The target is the bacterial sulfur carrier protein ThiS.

Target sequence: MTTLVTVNGDIVAFEDAATLGDVVARTVAKPDGSHSDRGIAVAVNQLVIPRADWHTTPLRADDKIEIITAVQGG

Starting nanobody, numbered sequentially along the chain: EVQLVESGGGLVQPGGSLTLSCAASGSDIIFAYMAWYRQAPGKKRELVAEISAGGIAKYMDSVKGRFTISRDNAKNSVYLQMNSLRAEDTAVYYCAAFEPLGPRALTVHWGQGTLVTVSS

Predicted complex (target, then binder):
């Protein structure tokens, strides 16, 4: 079954077996195939998920995912 | 531009039946999935049934055995046969169509909704 989640307020659908890592990768992809997730914080339902856990965190229906790119200090 | 138009909603007595229809226009693609969602007042929108382009259907537990989803790829349409309707089935029913966006991501297209009221 497809899974609907909210990513930064927008409803996005993912196929079965997608993880939080897939959501982050779609959000930060660069044209050259590289990506930088430095300075990124990710929360699911207001709980911060450490980077080490992104690929192993499954998506659940109606998860509210916030991806925050930190502005460099001052 | 993809547009989804639902029809078939209405007022029905408990134990009655309705058939919902949804036709997609503005594209001739075959969607990877089509689905029916519903939203009762004060509640979250919830998945009722989903069907793949190949015809594999899945249902929420509370409607299994009562509802049947089907699709006609040539007409770009999806249907929901609702039997043995109950008061708790009262909701606005929304058609959804899922277009591939990337390897695991899908764009969701929504219909405007059709109201189903189950009441004496």
């Amino acid at each position: 079954m497809t899974t609907l989640v909210t990513v930064n307020g927008d409803i996005v659908a993912f196929e079965d077996a997608a993880t939080l890592g897939d959501v982050v990768a779609r959000t930060v992809a660069k044209p050259d195939g590289s990506h930088s997730d430095r300075g990124i914080a990710v929360a699911v339902n207001q709980l911060v998920i450490p980077r080490a856990d992104w690929h192993t965190t499954p998506l659940r229906a109606d998860d509210k995912i916030e991806i925050i790119t930190a502005v460099q200090g001052g | 531009e993809v547009q989804l138009v639902e029809s078939g909603g209405g007022l029905v007595q408990p134990g009655g039946s309705l058939t919902l229809s949804c036709a997609a226009s503005g594209s001739d693609i075959i969607f990877a999935y089509m689905a029916w969602y519903r939203q009762a007042p004060g509640k979250k929108r919830e998945l009722v049934a989903e069907i793949s382009a190949g015809g594999i259907a899945k249902y929420m537990d509370s409607v299994k055995g009562r509802f049947t989803i089907s699709r006609d790829n040539a007409k770009n349409s999806v249907y929901l046969q609702m039997n043995s309707l109950r008061a708790e089935d009262t909701a606005v029913y929304y058609c959804a169509a899922f277009e591939p966006l990337g390897p695991r991501a899908l764009t969701v297209h929504w219909g405007q909704g059709t109201l189903v009221t189950v009441s004496s």

All structures and binding effects described here are computational predictions, and none was measured by experiment.

## Mutant 1

With K58V, Y59E, F98I and A105V, predicted binding is weaker than for the starting design. In the starting binder, Lys58 of CDR2 rests against target Met1, which Tyr59 only grazes. In CDR3, Phe98 covers target Thr2, Leu4 and Ala13, and Ala105 meets target Phe14. The mutant has no reliable placement on ThiS. Isoleucine may cover the strand surface less well than an aromatic ring, but the four effects cannot be separated.

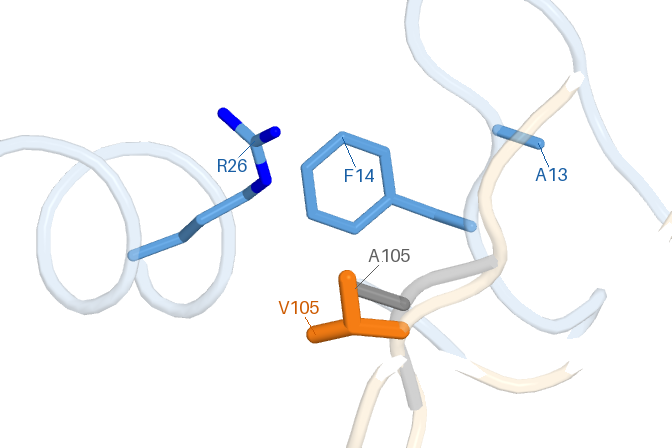
A105V beside target Ala13, Phe14 and Arg26, with the old side chain gray, the new one orange and the target residues blue. Each close-up shows one of several predicted models, with close polar atoms joined by dashes; only those that persist from model to model count as bonds in the text.

## Mutant 2

The combination K58W, Y59V, A105F and L106R is inferior to the start by the score. Binder Leu106 originally lies against target Thr2, Ala13 and Glu15, with a main-chain hydrogen bond to Ala13. Arginine brings a charge to this packed position just as its neighbor at 105 becomes much bulkier. Either change, or those near target Met1, could explain why the model finds no convincing complex.

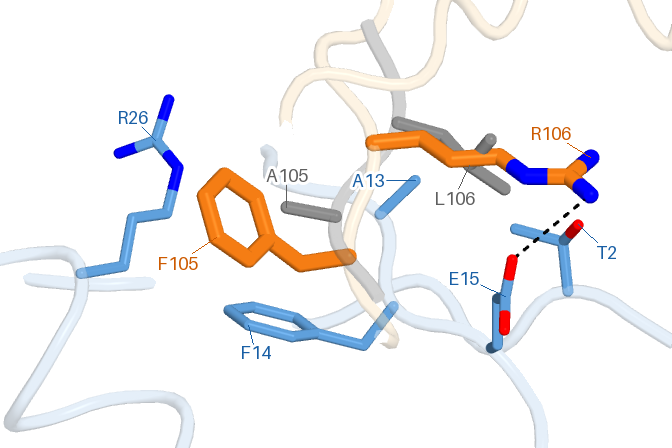
L106R and A105F with target Thr2, Ala13, Phe14, Glu15 and Arg26.

## Mutant 3

E50W with R104Q weakens predicted binding relative to the start. Binder Glu50 hydrogen-bonds to both the backbone and side chain of target Thr2, while binder Arg104 forms a salt bridge with target Asp22. Tryptophan cannot accept hydrogen bonds as a carboxylate does, and glutamine has no charge. Both polar contacts are therefore at risk, although the mutant's geometry is uncertain.

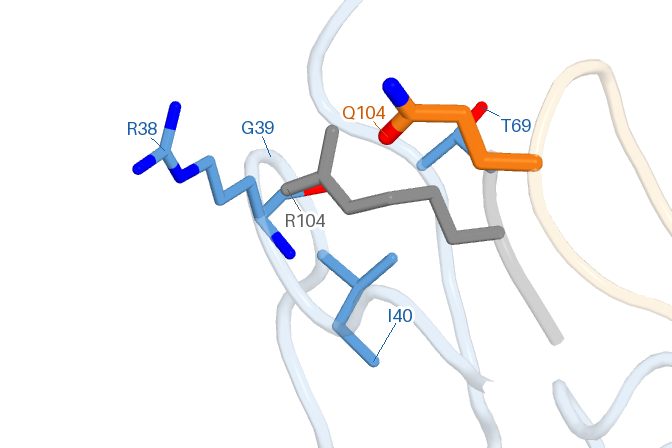
R104Q with target Arg38, Gly39, Ile40 and Thr69, the old binder overlaid on the new pose.

## Mutant 4

Y33I, L101N, A105Q and L106V together give weaker predicted binding than the start. Beforehand, binder Tyr33 and Leu106 both lean on target Thr2, while binder Leu101 hardly reaches target Arg26. No dependable arrangement emerges afterward. The shorter, beta-branched residues at 33 and 106 may fall short of the surface, and glutamine may be a poor partner for target Phe14.

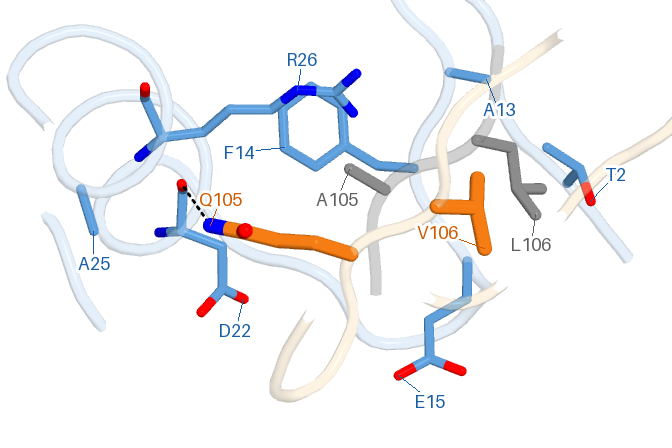
L106V and A105Q amid target Thr2, Ala13, Phe14, Glu15, Asp22 and Arg26.

## Mutant 5

Carrying E50L and Y59F, this mutant is inferior to the start by the score. Binder Tyr59 is marginal to the interface and gives up only a hydroxyl. Leucine at 50 is near glutamate in size but cannot make its hydrogen bonds to target Thr2. That loss is the likelier reason the binder no longer docks in a well-defined way.

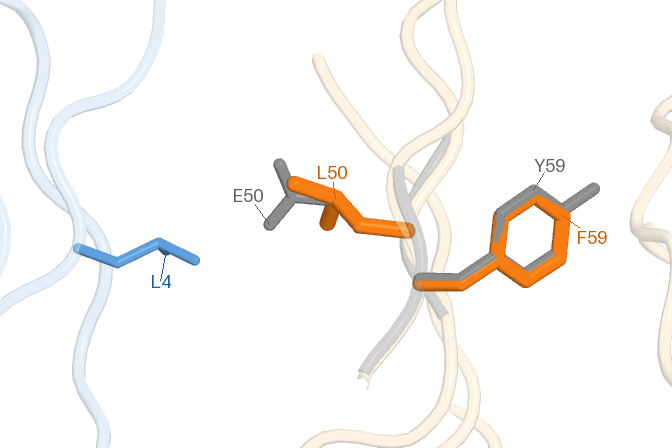
E50L and Y59F with target Leu4, the old binder overlaid on the new pose.

## Mutant 6

Predicted binding is weaker than the start's after F98P and L106V. Binder Phe98 and Leu106 share a patch formed by target Thr2 and Ala13, and both replacements offer it less nonpolar surface. Proline also removes a backbone NH and could distort the base of CDR3, but the modeled complex is too uncertain to confirm this.

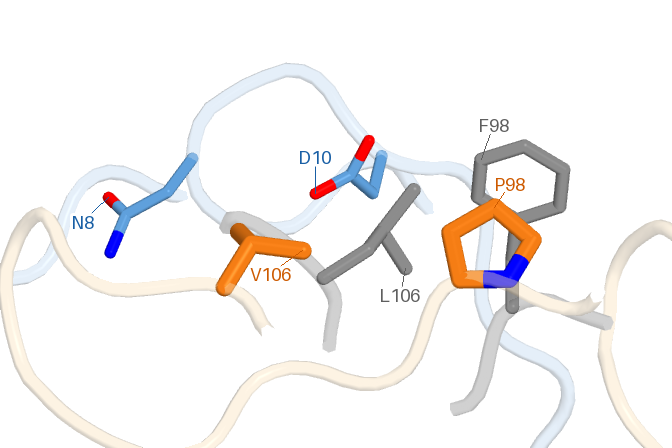
L106V and F98P with target Asn8 and Asp10, the old binder overlaid on the new pose.

## Mutant 7

A105V and V108I make predicted binding stronger, and this mutant replaces the start as the best design so far. Binder Val105 keeps the contact with target Phe14 and also reaches Arg26. Binder Ile108 stays on target Ala13 and extends to Leu4. Elsewhere, binder Tyr33 settles against target Met1 and gains hydrogen bonds to the Met1 backbone and to Glu15.

Small increases in aliphatic bulk appear to fill available space, though neither mutation can take sole credit. A105V was also in mutant 1, where its companions may have masked any benefit.

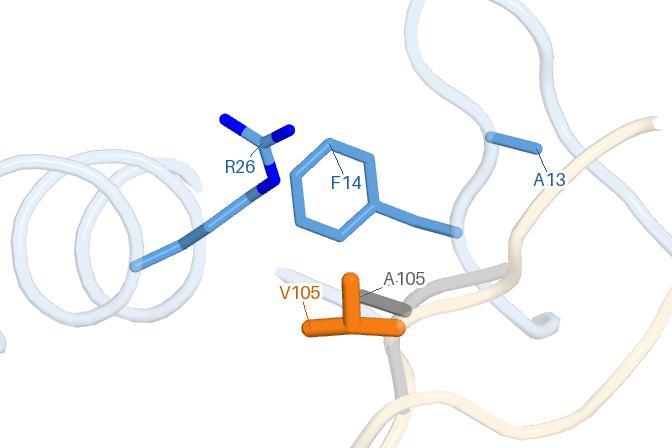
A105V with target Ala13, Phe14 and Arg26.

## Mutant 8

With Y33R, E50I, R104Y and L106R, predicted binding is far weaker than for the best design so far. Binder Tyr33, Glu50 and Leu106 converge on target Thr2, so three sides of one site change at once. Removing the carboxylate and adding two long cations probably disrupts both hydrogen bonding and packing, and no credible binding mode remains.

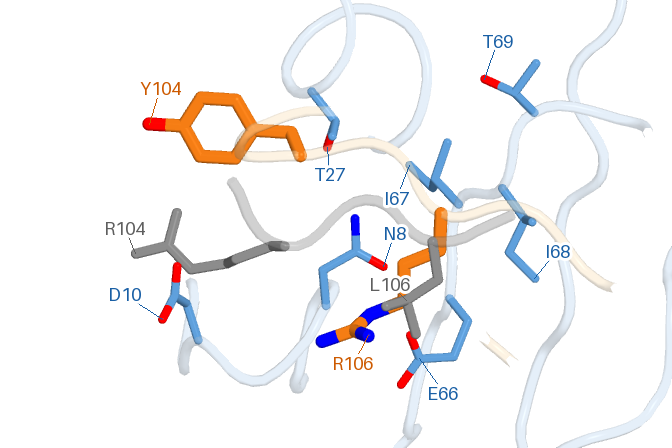
L106R and R104Y with target Asn8, Asp10, Thr27 and Glu66 to Thr69, the old binder overlaid on the new pose.

## Mutant 9

G102P and R104Y leave predicted binding essentially unchanged, and the pair is not kept. In the best design so far, binder Arg104 touches target Ala17 and Ala18 but no longer shows the salt bridge to Asp22. Tyrosine preserves those contacts and a main-chain hydrogen bond to target Glu15, and adds packing against Glu15 and Asp22. Neither residue at 102 steadily engages ThiS. The broader contact brings no net gain here.

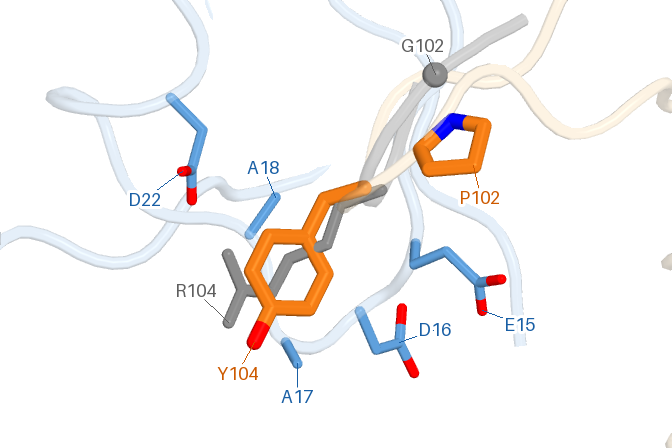
R104Y and G102P with target Glu15 to Ala18 and Asp22.

## Mutant 10

By the score, K58E with F98L is inferior to the best design so far. The first mutation reverses a charge beside target Met1, and the second removes the ring lying across target Thr2, Leu4 and Ala13. The resulting orientation is unreliable. As in mutant 1, hydrophobicity alone may not suffice at binder position 98, but both mutants also lose Lys58.

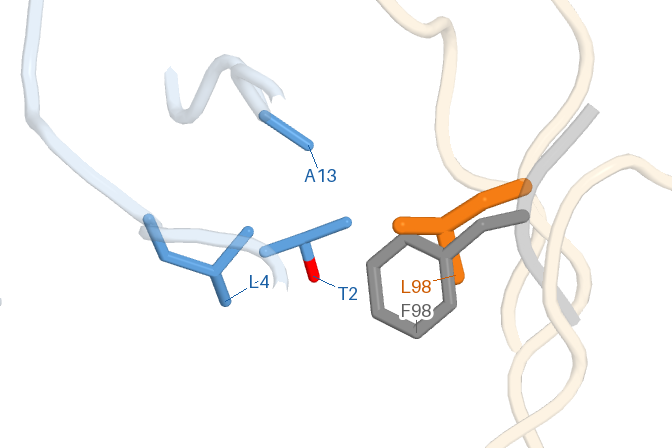
F98L with target Thr2, Leu4 and Ala13.

## Mutant 11

The set I29V, A53S, P103Y and R104Y is superior by the score, and all four mutations enter the best design so far. Binder Tyr104 again adds packing against target Glu15 and Asp22, while positions 29, 53 and 103 make no persistent target contact before or after. Since the same tyrosine contacts brought no gain in mutant 9, contacts alone do not explain this result. A change in loop conformation is one possibility.

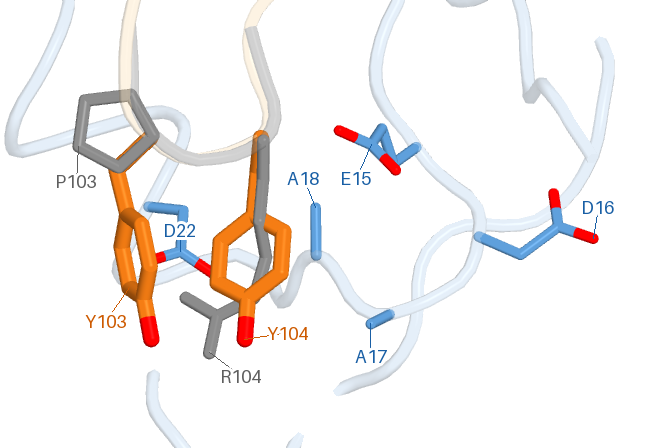
R104Y and P103Y with target Glu15 to Ala18 and Asp22.

## Mutant 12

Y33R, E50R, Y104R and I108L yield much weaker predicted binding than the best design so far. Binder Tyr33 had hydrogen-bonded to target Glu15, and binder Glu50 to target Thr2. Two arginines so close together may repel each other, and the one at 50 replaces an acceptor with a donor. Without a trustworthy complex, the effects at 104 and 108 cannot be read.

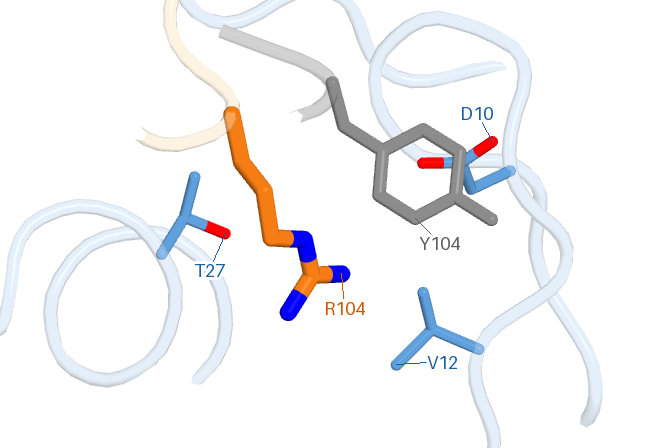
Y104R with target Asp10, Val12 and Thr27, the old binder overlaid on the new pose.

## Mutant 13

Combining K58D, Y104R, V105A and L106F weakens predicted binding against the best design so far. Binder Asp58, Ala105 and Phe106 keep their predecessors' partners. Arg104 loses contact with target Ala17 but forms the salt bridge to Asp22, and binder Tyr103 gains target Ala25, Arg26 and Ala29.

However, binder Tyr33 loses both its packing and its hydrogen bond with target Glu15, perhaps because the larger Phe106 crowds that site. An added salt bridge does not guarantee a better interface overall.

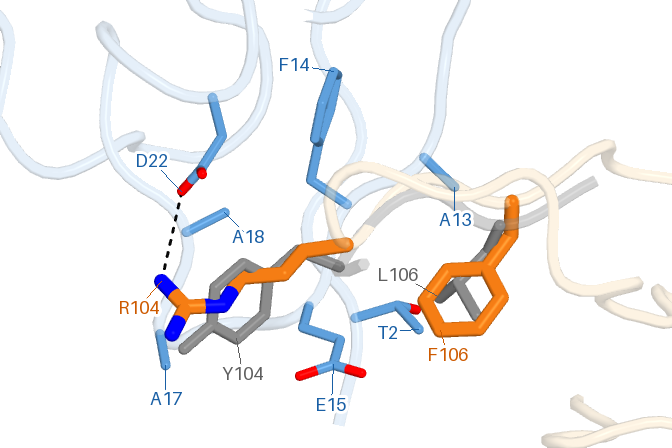
Y104R and L106F with target Thr2, Ala13 to Glu15, Ala17, Ala18 and Asp22.

## Mutant 14

E50Y paired with L106F is far inferior by the score to the best design so far. Aromatic rings replace two binder residues flanking target Thr2, and the docking becomes uncertain. Because Phe106 was compatible with the original binding mode in mutant 13, suspicion falls mainly on the loss of Glu50, or on crowding between the rings.

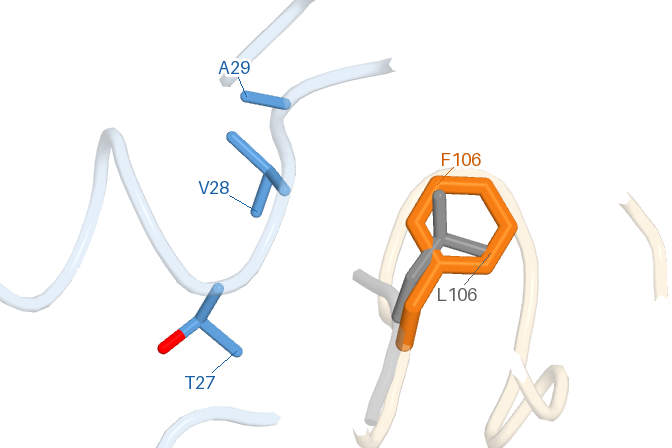
L106F with target Thr27, Val28 and Ala29, the old binder overlaid on the new pose.

## Mutant 15

With A57V and G102P, predicted binding is stronger, and both join the best design so far. Binder residue 57 only brushes target Met1 in either form, and 102 still makes no lasting contact. The visible gain is at binder Tyr103, which now lies against target Ala25 and Arg26.

Proline restricts the backbone and may hold the neighboring ring toward this helix. That would fit its lack of benefit in mutant 9, which had no Tyr103, although a contribution from Val57 cannot be excluded.

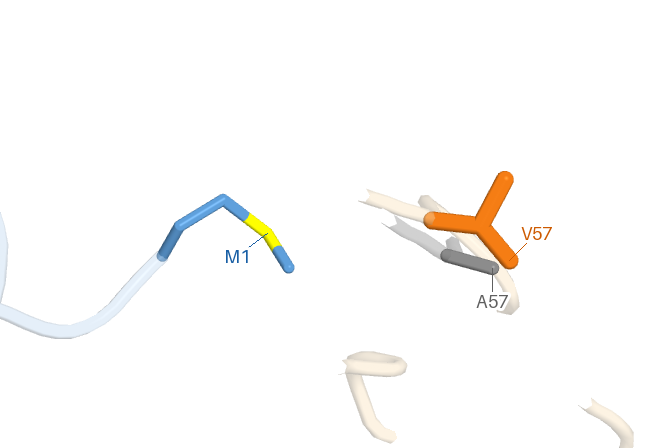
A57V with target Met1.

## Mutant 16

Y33S and Y104N give a mutant inferior by the score to the best design so far. Binder Tyr33 spanned target Met1, Thr2 and Glu15, whereas serine scarcely reaches Thr2 and loses the hydrogen bond to Glu15. Binder Asn104 keeps the main-chain bond and adds a hydrogen bond to target Asp22, but gives up packing against Glu15 and Ala17. The new polar contact apparently cannot repay the loss of both rings.

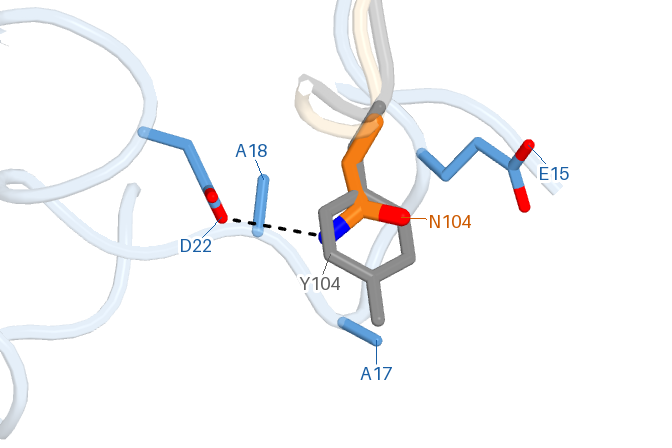
Y104N with target Glu15, Ala17, Ala18 and Asp22.

## Mutant 17

After Y33R, Y103F, V105L and L106Q, predicted binding is much weaker than for the best design so far. Binder Tyr103 had covered target Ala25, Arg26 and Ala29, with Val105 against target Phe14 and Arg26, and their replacements are fairly conservative. The charge at 33 and the amide at 106, both beside target Thr2 and Glu15, seem likelier causes, though the mutant cannot be placed with confidence.

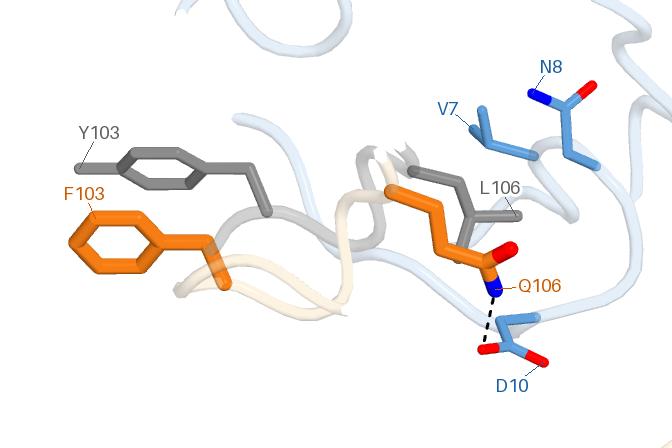
L106Q and Y103F with target Val7, Asn8 and Asp10, the old binder overlaid on the new pose.

## Mutant 18

The pair E50M and F98Q is far inferior by the score to the best design so far. Methionine lacks the oxygens with which binder Glu50 holds target Thr2, and glutamine puts a polar group where binder Phe98 covered target Thr2 and Ala13. Losing hydrogen bonds and nonpolar packing together plausibly explains why no clear complex is predicted.

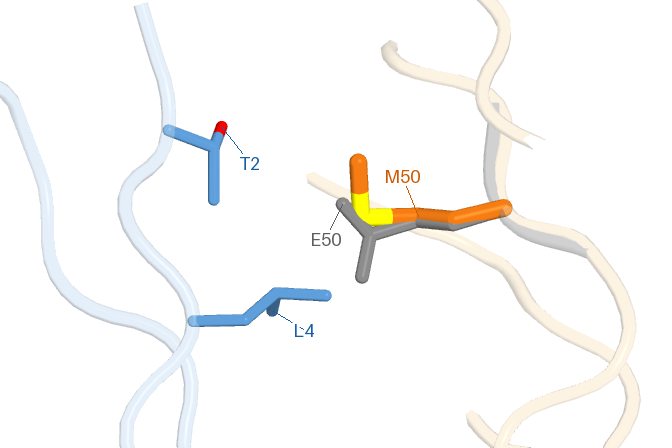
E50M with target Thr2 and Leu4, the old binder overlaid on the new pose.

## What ThiS wants from a binder

The best design overall is mutant 15, which carries I29V, A53S, A57V, G102P, P103Y, R104Y, A105V and V108I. Its predicted binding is far stronger than the start's, and its interface is modeled with moderate confidence.

Final sequence: EVQLVESGGGLVQPGGSLTLSCAASGSDVIFAYMAWYRQAPGKKRELVAEISSGGIVKYMDSVKGRFTISRDNAKNSVYLQMNSLRAEDTAVYYCAAFEPLPYYVLTIHWGQGTLVTVSS

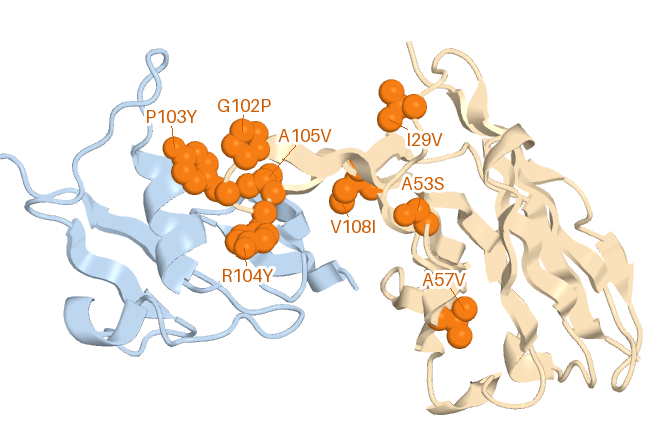
The whole final complex, with the target pale blue, the binder pale orange and the side chains that differ from the start as orange spheres.

The predictions favor preserving the binder residues around the target's N terminus and strands. Glu50 accepts hydrogen bonds from target Thr2, and Tyr33 combines packing with a hydrogen bond to target Glu15. Phe98 and Leu106 cover target Thr2 and Ala13, while Lys58 and Tyr37 meet target Met1 and Leu4, respectively. The binder backbone at 104 and 106 pairs with target Glu15 and Ala13.

Around this core, they favor modestly larger aliphatic residues, with Val105 against target Phe14 and Arg26 and Ile108 against target Leu4 and Ala13. They also favor tyrosines at 103 and 104 along the target helix and the loop before it, perhaps supported by Pro102.

The changes to avoid are removing the carboxylate at 50, losing the rings at 33 or 98, and replacing Leu106 or Lys58. Every mutant with such a change has weaker predicted binding, but all were tested in combinations, so the share of each position remains an inference.